Q: What are the target and the starting design?

A: The target is a response regulator receiver protein from Terriglobia, possibly just one domain of it, and the binder is a 64-residue minibinder.

Target: MAYITLLGLENDLAEQLTDVLGAQQHHVRITDSVDDAVRQGADIVFSTGDAPNYRELIRELASRAGDLAVVVVSRFPENSRWLDALELGAADYCGAPFEPVMMRWLVDSVMRRPRAAAA

Starting binder: SKEERLKEFRKEIIEILDEAEELIEALKDASEDDEDEEAFEEALMYFFRVRRGFAEQYRALRNQ

The predicted pose of the binder on its target:
């Protein structure tokens, strides 16, 4: 079980993700506020990649919660946007439709990622 | 130069992934039954595995 926050997603995308992730026994919260996303202490934040300020959202999340995994969400995914998200420090990128098998794989993969190694 | 290598790697990754998605869409378009749908889902899983592998390599190149 992962604690997941959906940040700044359009209503239909947030609803679809809540349904798929909730069916997989994850705890899902929705917010439009970076402050709330940071305060909630989620394992993963799904953040919009379709808003004009999404780069700033990712940078702010990274600066305030450096080991928080951020997944960028697009309605119409493109591979160039996947690489752009990685350059900003996102853990991964996904888009509609949210296939349940693929979402299980994505969450498992993100949760297994080594964070900055404790030295 | 590192920046030129990263630009070329980025271009090649996007081309590979775009071509793979075209093939996966062809599988979806040809889908007629449950077995075809399973093949489509398996192709998607391999696509995400490959994309994850490219992400790891891209990060490694960036950190050199």
């Amino acid at each position: 079980m992962a604690y997941i926050t959906l940040l700044g997603l359009e209503n239909d995308l947030a609803e679809q993700l809540t349904d798929v992730l909730g069916a997989q026994q994850h705890h899902v919260r929705i917010t439009d506020s970076v402050d709330d996303a940071v305060r909630q202490g989620a394992d993963i934040v799904f953040s919009t990649g379709d808003a004009p300020n999404y780069r700033e959202l990712i940078r702010e999340l990274a600066s305030r919660a450096g080991d928080l995994a951020v997944v960028v969400v697009s309605r119409f995914p493109e591979n160039s946007r996947w690489l752009d998200a990685l350059e900003l420090g996102a853990a991964d990128y996904c888009g509609a439709p949210f296939e349940p098998v693929m979402m299980r794989w994505l969450v498992d993969s993100v949760m297994r990622r080594p964070r900055a190694a404790a030295a | 130069s590192k920046e030129e290598r990263l630009k070329e790697f980025r271009k090649e990754i996007i081309e590979i992934l775009d071509e793979a998605e075209e093939l996966i869409e062809a599988l979806k378009d040809a889908s007629e039954d449950d077995e075809d749908e399973e093949a489509f889902e398996e192709a998607l899983m391999y696509f995400f595995r490959v994309r994850r592998g490219f992400a790891e390599q891209y990060r490694a190149l960036r950190n050199q």

Every structure and binding effect here is computed, and none is measured. The binder's first helix lies against the target's Asn79, Ser80, Trp82 and Leu83. Its second helix runs from the target's Met102 and Trp105, past Asp92, to Leu86 and Glu87.

Q: The first round changes the binder's aspartate 18, which hydrogen-bonds to the target's Asn79, to tyrosine. True or false: predicted binding changes very little.

A: False; it deteriorates, and no reliable pose emerges. A bulky ring probably cannot reproduce the short carboxylate's hydrogen bond. The starting design remains the incumbent, the best so far.

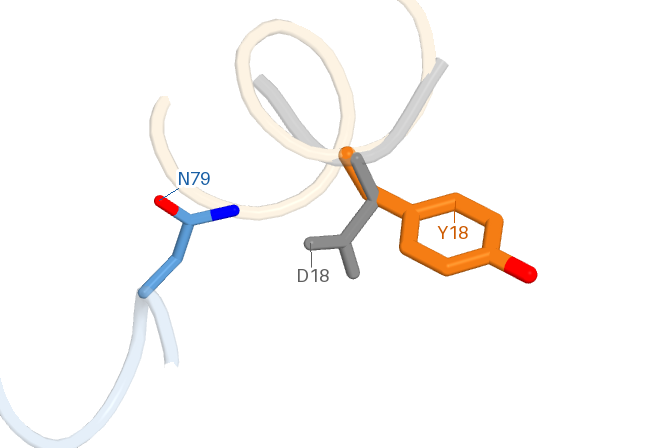
Aspartate 18 to tyrosine beside the target's Asn79, with the old side chain gray, the new one orange and target residues blue. In every panel, a dashed line is a polar contact in that particular model; the discussion ignores those that don't recur across predictions.

Q: Leu17 in the first helix rests against the target's Asn79 and Trp82. Good or bad for predicted binding: leucine 17 to arginine?

A: Bad. The complex has no dependable arrangement, perhaps because a long, charged side chain fits poorly where leucine covers an aromatic ring.

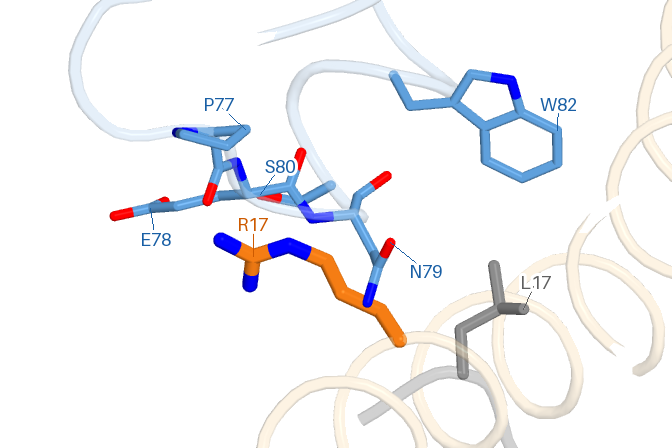
Leucine 17 to arginine, overlaid on the earlier pose, near the target's Asn79, Ser80 and Trp82.

Q: The binder's Glu21 also hydrogen-bonds to the target's Asn79. In the model, does glutamate 21 to glutamine tighten or loosen the complex?

A: Neither. Glutamine makes the same bond, suggesting that the charge is dispensable. A tie leaves the incumbent in place.

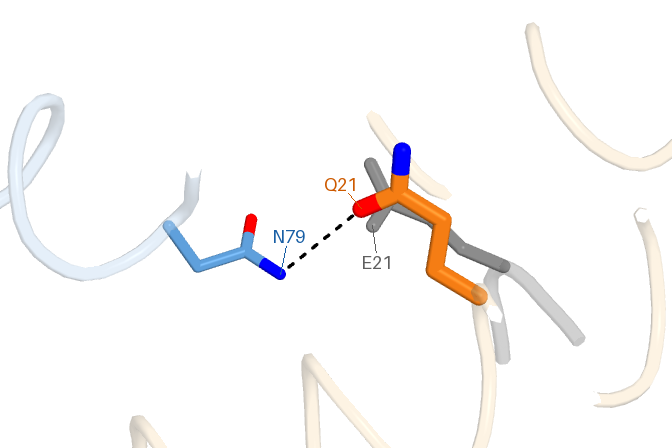
Glutamate 21 to glutamine beside the target's Asn79.

Q: In the second helix, Phe48 lies against the target's Met102 and Trp105. Does phenylalanine 48 to isoleucine make a stronger predicted partner?

A: No, an equivalent one, so phenylalanine stays. Isoleucine keeps Met102 but loses Trp105. Elsewhere, the binder's Glu41 reaches the target's Val101, while its Arg10 loses a salt bridge to Glu87. A smaller hydrophobic side chain apparently suffices.

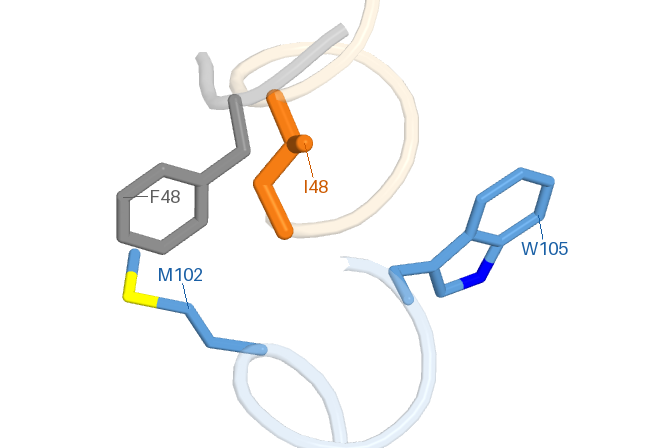
Phenylalanine 48 to isoleucine beside the target's Met102 and Trp105.

Q: The binder's Tyr58 touches the target's Leu83 and Glu87, hydrogen-bonding to the latter. Determine whether predicted binding rises after tyrosine 58 to glutamate.

A: No, it falls sharply, and the pose becomes uncertain. Losing the ring probably uncovers Leu83, and the new negative charge may repel Glu87.

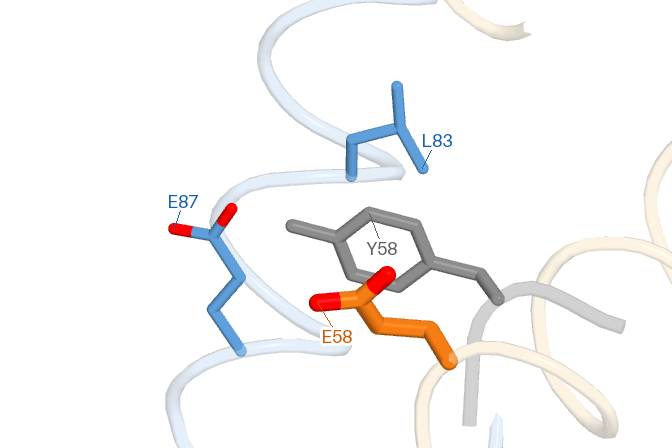
Tyrosine 58 to glutamate, overlaid on the earlier pose, near the target's Leu83 and Glu87.

Q: The binder's Arg10 forms salt bridges with the target's Asp84 and Glu87, hydrogen-bonds to Ser80's backbone and leans on Leu83. True or false: arginine 10 to alanine hardly alters predicted binding.

A: False; it weakens, with no trustworthy pose. Alanine has neither the reach nor the charge that this acidic patch seems to favor.

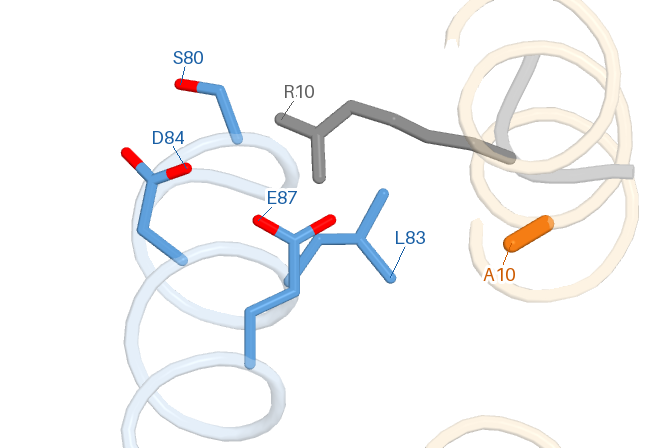
Arginine 10 to alanine near the target's Ser80, Leu83, Asp84 and Glu87.

Q: The binder's Arg49 lies against the target's Trp105. Is arginine 49 to tyrosine expected to be good or bad for binding?

A: Neither, and the incumbent stands. Tyrosine finds no lasting contact with the target, so arginine's contact probably contributes little.

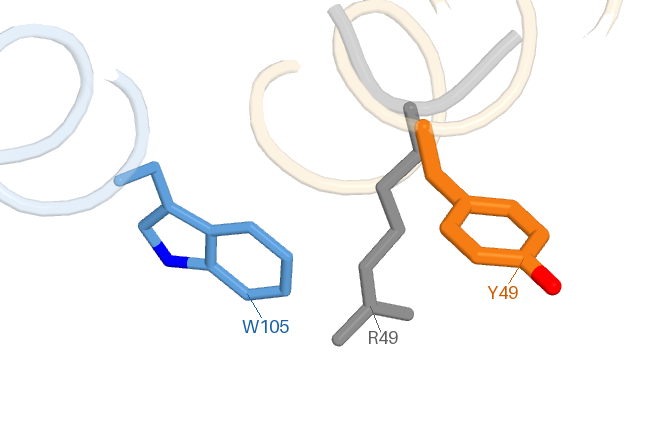
Arginine 49 to tyrosine near the target's Trp105.

Q: The binder's Arg52 forms a salt bridge with the target's Asp92, touches Ser109 and hydrogen-bonds to its backbone. Does arginine 52 to tryptophan tighten or loosen the modelled complex?

A: Neither, so arginine stays. Tryptophan spreads over the target's Asp92, Trp105, Ser109, Val110 and Arg113. That packing may just offset the lost polar bonds.

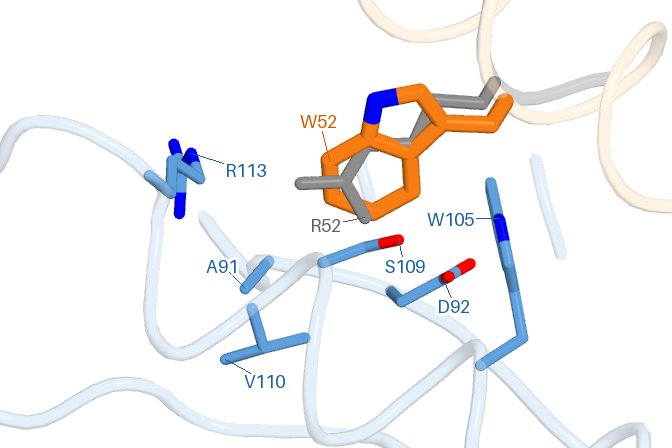
Arginine 52 to tryptophan among the target's Asp92, Trp105, Ser109, Val110 and Arg113.

Q: Ala55, in the second helix, sits against the target's Trp82 and Leu86. Would alanine 55 to glycine give a stronger partner?

A: Yes, a much stronger one by prediction, and it becomes the incumbent. Glycine only grazes those residues, so its contacts do not explain the gain. Glycine usually destabilizes helices, but removing the methyl group may let this one settle closer to the target.

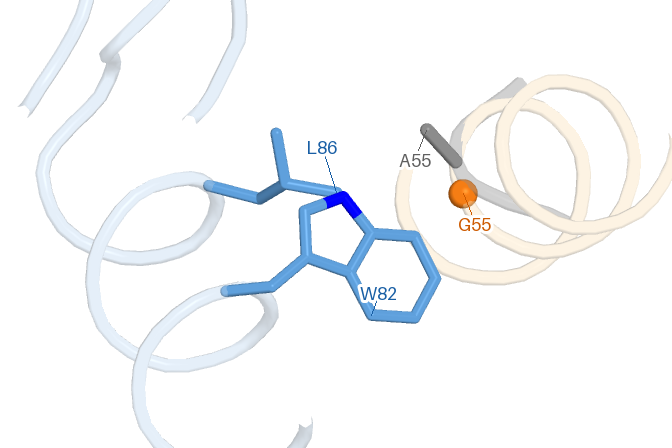
Alanine 55 to glycine beside the target's Trp82 and Leu86.

Q: With Gly55 in place, consider again the binder's Tyr58, which touches the target's Leu83 and bonds to Glu87. Does predicted binding rise after tyrosine 58 to arginine?

A: No, it drops steeply, leaving no convincing pose. Arginine could in principle pair with Glu87, yet both charges fare badly here. The likely requirement is tyrosine's ring, perhaps together with its hydroxyl.

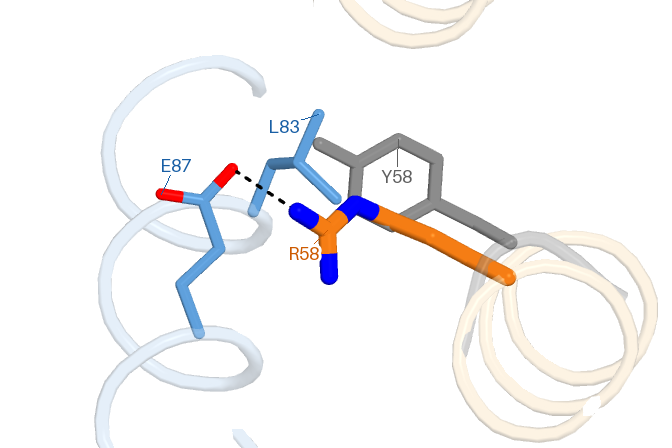
Tyrosine 58 to arginine near the target's Leu83 and Glu87.

Q: The binder's Arg10 still engages the target's Ser80, Leu83, Asp84 and Glu87. True or false: arginine 10 to proline leaves predicted binding much the same.

A: False; it deteriorates greatly. Proline retains only Leu83. The binder's Arg51 and Arg59 gain hydrogen bonds to the target's Asn79 and Leu86 backbone, respectively, and its Arg52 shifts from Trp105 to Ser109, without making up the loss. Like alanine, proline cannot form the salt bridges, and it may also distort the helix.

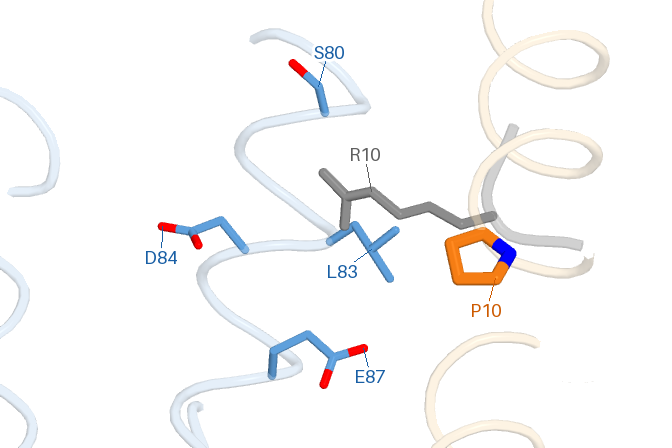
Arginine 10 to proline near the target's Ser80, Leu83, Asp84 and Glu87.

Q: The binder's Phe48 covers the target's Met102 and Trp105. Good or bad in the prediction: phenylalanine 48 to tryptophan?

A: Bad. Tryptophan touches the same residues, so the contacts offer no explanation. Since the smaller isoleucine is tolerated, the larger ring may crowd the site.

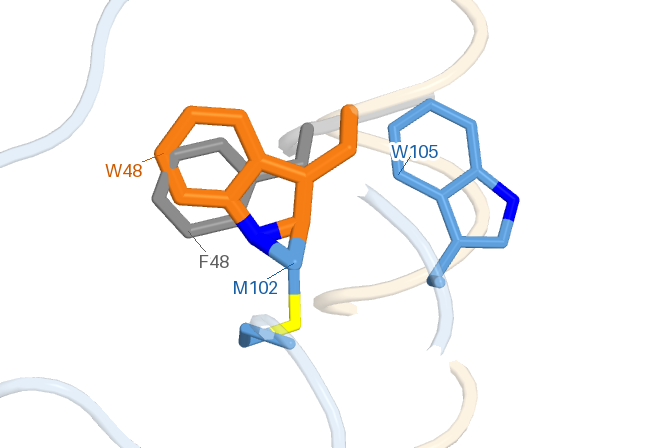
Phenylalanine 48 to tryptophan beside the target's Met102 and Trp105.

Q: In the incumbent, Arg52 pairs with the target's Asp92 and rests on Trp105. Does arginine 52 to phenylalanine tighten or loosen the computed complex?

A: It tightens it, and Phe52 joins Gly55 in the incumbent. The ring meets the target's Trp105 and Ser109. The binder's Met45 also reaches Val101, and its Arg62 bonds to Glu87's backbone. A compact aromatic seems worth more here than the salt bridge. Tryptophan only ties, but that comparison precedes Gly55, so ring size may not be the whole difference.

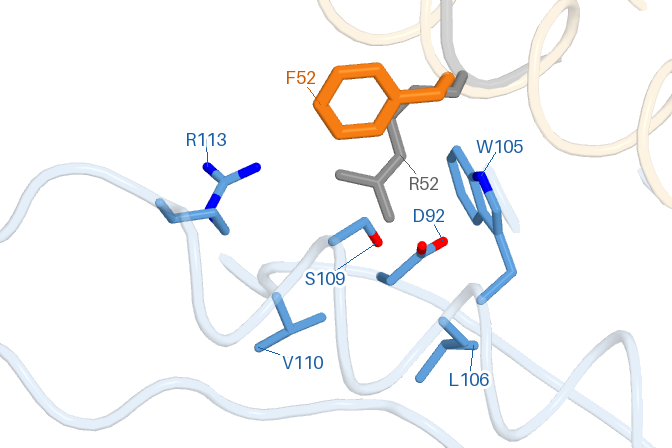
Arginine 52 to phenylalanine near the target's Asp92, Trp105 and Ser109.

Q: Leu44, in the second helix, now touches the target's Glu99. Is leucine 44 to glutamine predicted to make a stronger partner?

A: No, a far weaker one. Glutamine holds no stable contact. The binder also loses its Lys28 salt bridge to Glu99, its Glu41 contact with Val101 and its Ile14 contact with Asn79, although Met45 gains the target's Met102 and Phe52 gains Asp92. Such scattered changes suggest that leucine helps position the helices.

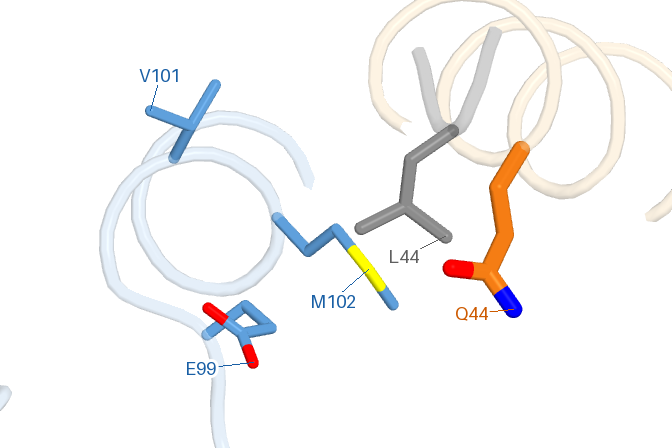
Leucine 44 to glutamine near the target's Glu99, Val101 and Met102.

Q: The binder's Arg51 lies on the target's Trp82, forms a salt bridge with Asp92 and hydrogen-bonds to Tyr93's backbone. Determine whether computed binding rises after arginine 51 to serine.

A: No, it falls a long way. Serine merely brushes Trp82 and is evidently too short for the polar partners. The binder's Arg10 also loses its bridge to Glu87, and its Glu41 leaves Val101.

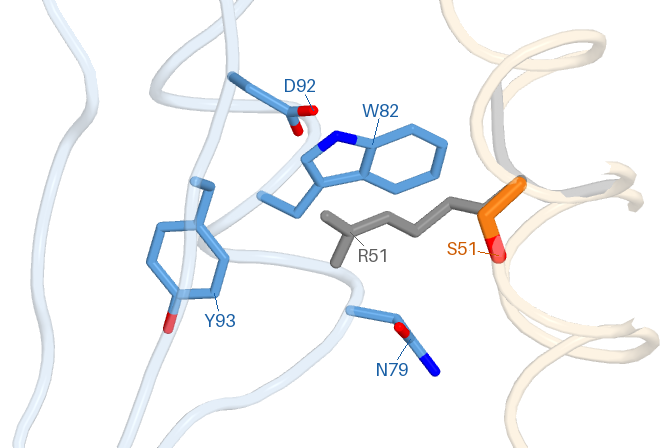
Arginine 51 to serine near the target's Trp82, Asp92 and Tyr93.

Q: Near the binder's end, Arg62 touches the target's Glu87 and bonds to its backbone. True or false: arginine 62 to leucine makes little difference to predicted binding.

A: False; it improves, and Leu62 enters the incumbent beside Phe52 and Gly55. Leucine still rests on Glu87 without the hydrogen bond, and the binder's Ile13 gains contact with the target's Leu83. Leucine may suit the nonpolar stem of Glu87 and help seat the neighboring helix.

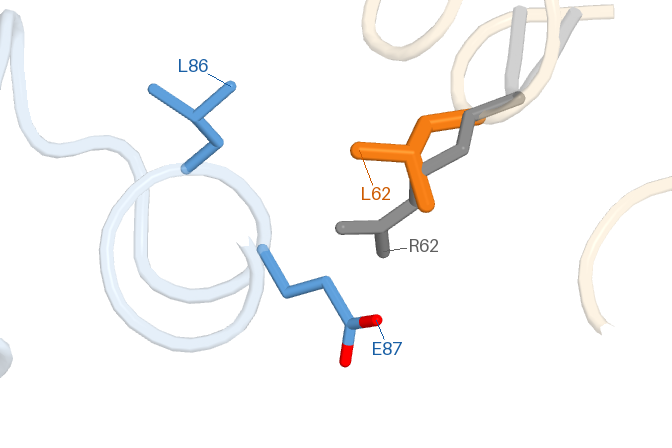
Arginine 62 to leucine beside the target's Leu86 and Glu87.

Q: In this incumbent, Arg51 still holds the target's Trp82, Asp92 and Tyr93. Is arginine 51 to serine now good or bad for modelled binding?

A: Bad, though less severely than before. Serine again scarcely reaches Trp82, while the binder's Ile13 loses Trp82 and its Arg49 loses Trp105. Both rounds suggest that arginine's length and charge anchor this region.

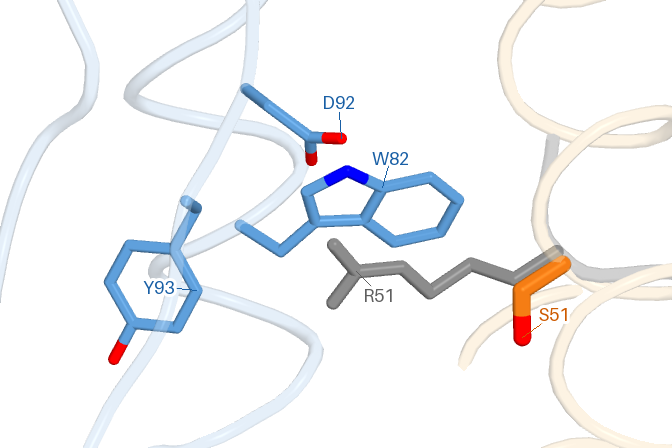
Arginine 51 to serine in the Leu62 design, near the target's Trp82, Asp92 and Tyr93.

Q: Leu27, in the first helix, has no persistent contact with the target. In the model, does leucine 27 to glycine tighten or loosen the complex?

A: It loosens it. Glycine makes no contact either, but the binder's Lys28 and Phe40 both lose the target's Glu99. Leucine probably supports the fold that presents them.

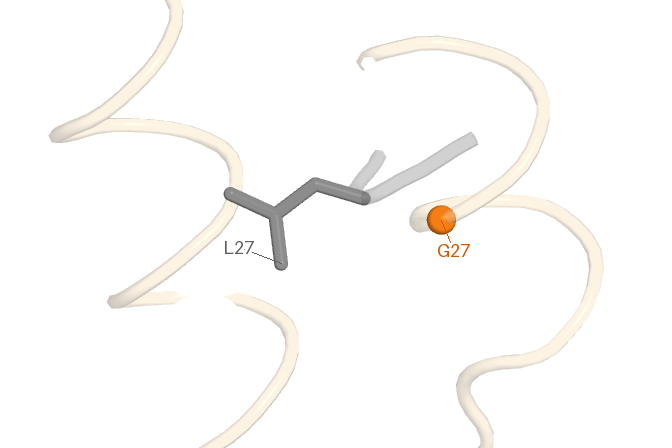
Leucine 27 to glycine, with no target residue close enough to be drawn.

Q: Which design comes out best overall?

A: The one combining alanine 55 to glycine, arginine 52 to phenylalanine and arginine 62 to leucine. Its predicted binding is far better than the starting design's, and its interface is modelled with confidence.

Final binder: SKEERLKEFRKEIIEILDEAEELIEALKDASEDDEDEEAFEEALMYFFRVRFGFGEQYRALLNQ

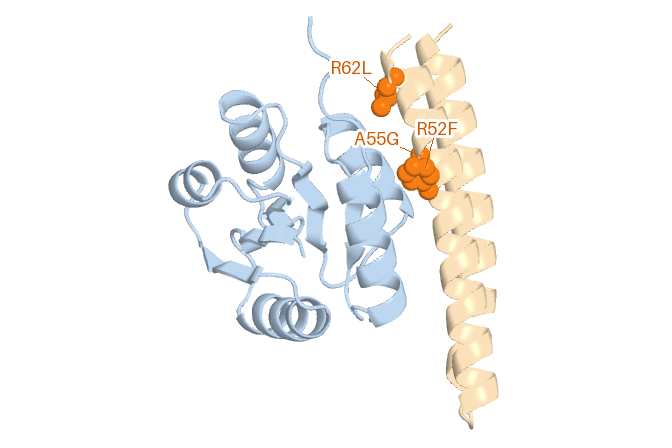
The final complex, with the target pale blue, the binder pale orange and side chains that differ from the start as orange spheres.

Q: What does this target want from a binder?

A: The predictions favor a nonpolar center bordered by well-placed polar bonds. The binder's Arg10 serves the target's Asp84 and Glu87, its Arg51 reaches Asp92 and Tyr93, and its Tyr58 covers Leu83 while bonding to Glu87. Around the target's Asn79 and Trp82, they favor leucine at binder position 17, aspartate at 18, and glutamate or glutamine at 21.

Near the target's Met102 and Trp105, they favor a moderately sized hydrophobic residue at binder position 48 and phenylalanine at 52, while 49 seems tolerant. Glycine does best at 55, facing Trp82 and Leu86, and leucine does best at 62, against Glu87. Leucines 27 and 44 appear to support the contacts around the target's Glu99.

The predictions argue against shortening Arg10 or Arg51, putting charge at 17 or 58, adding bulk at 18 or 48, and trading the supporting leucines for glycine or a polar residue.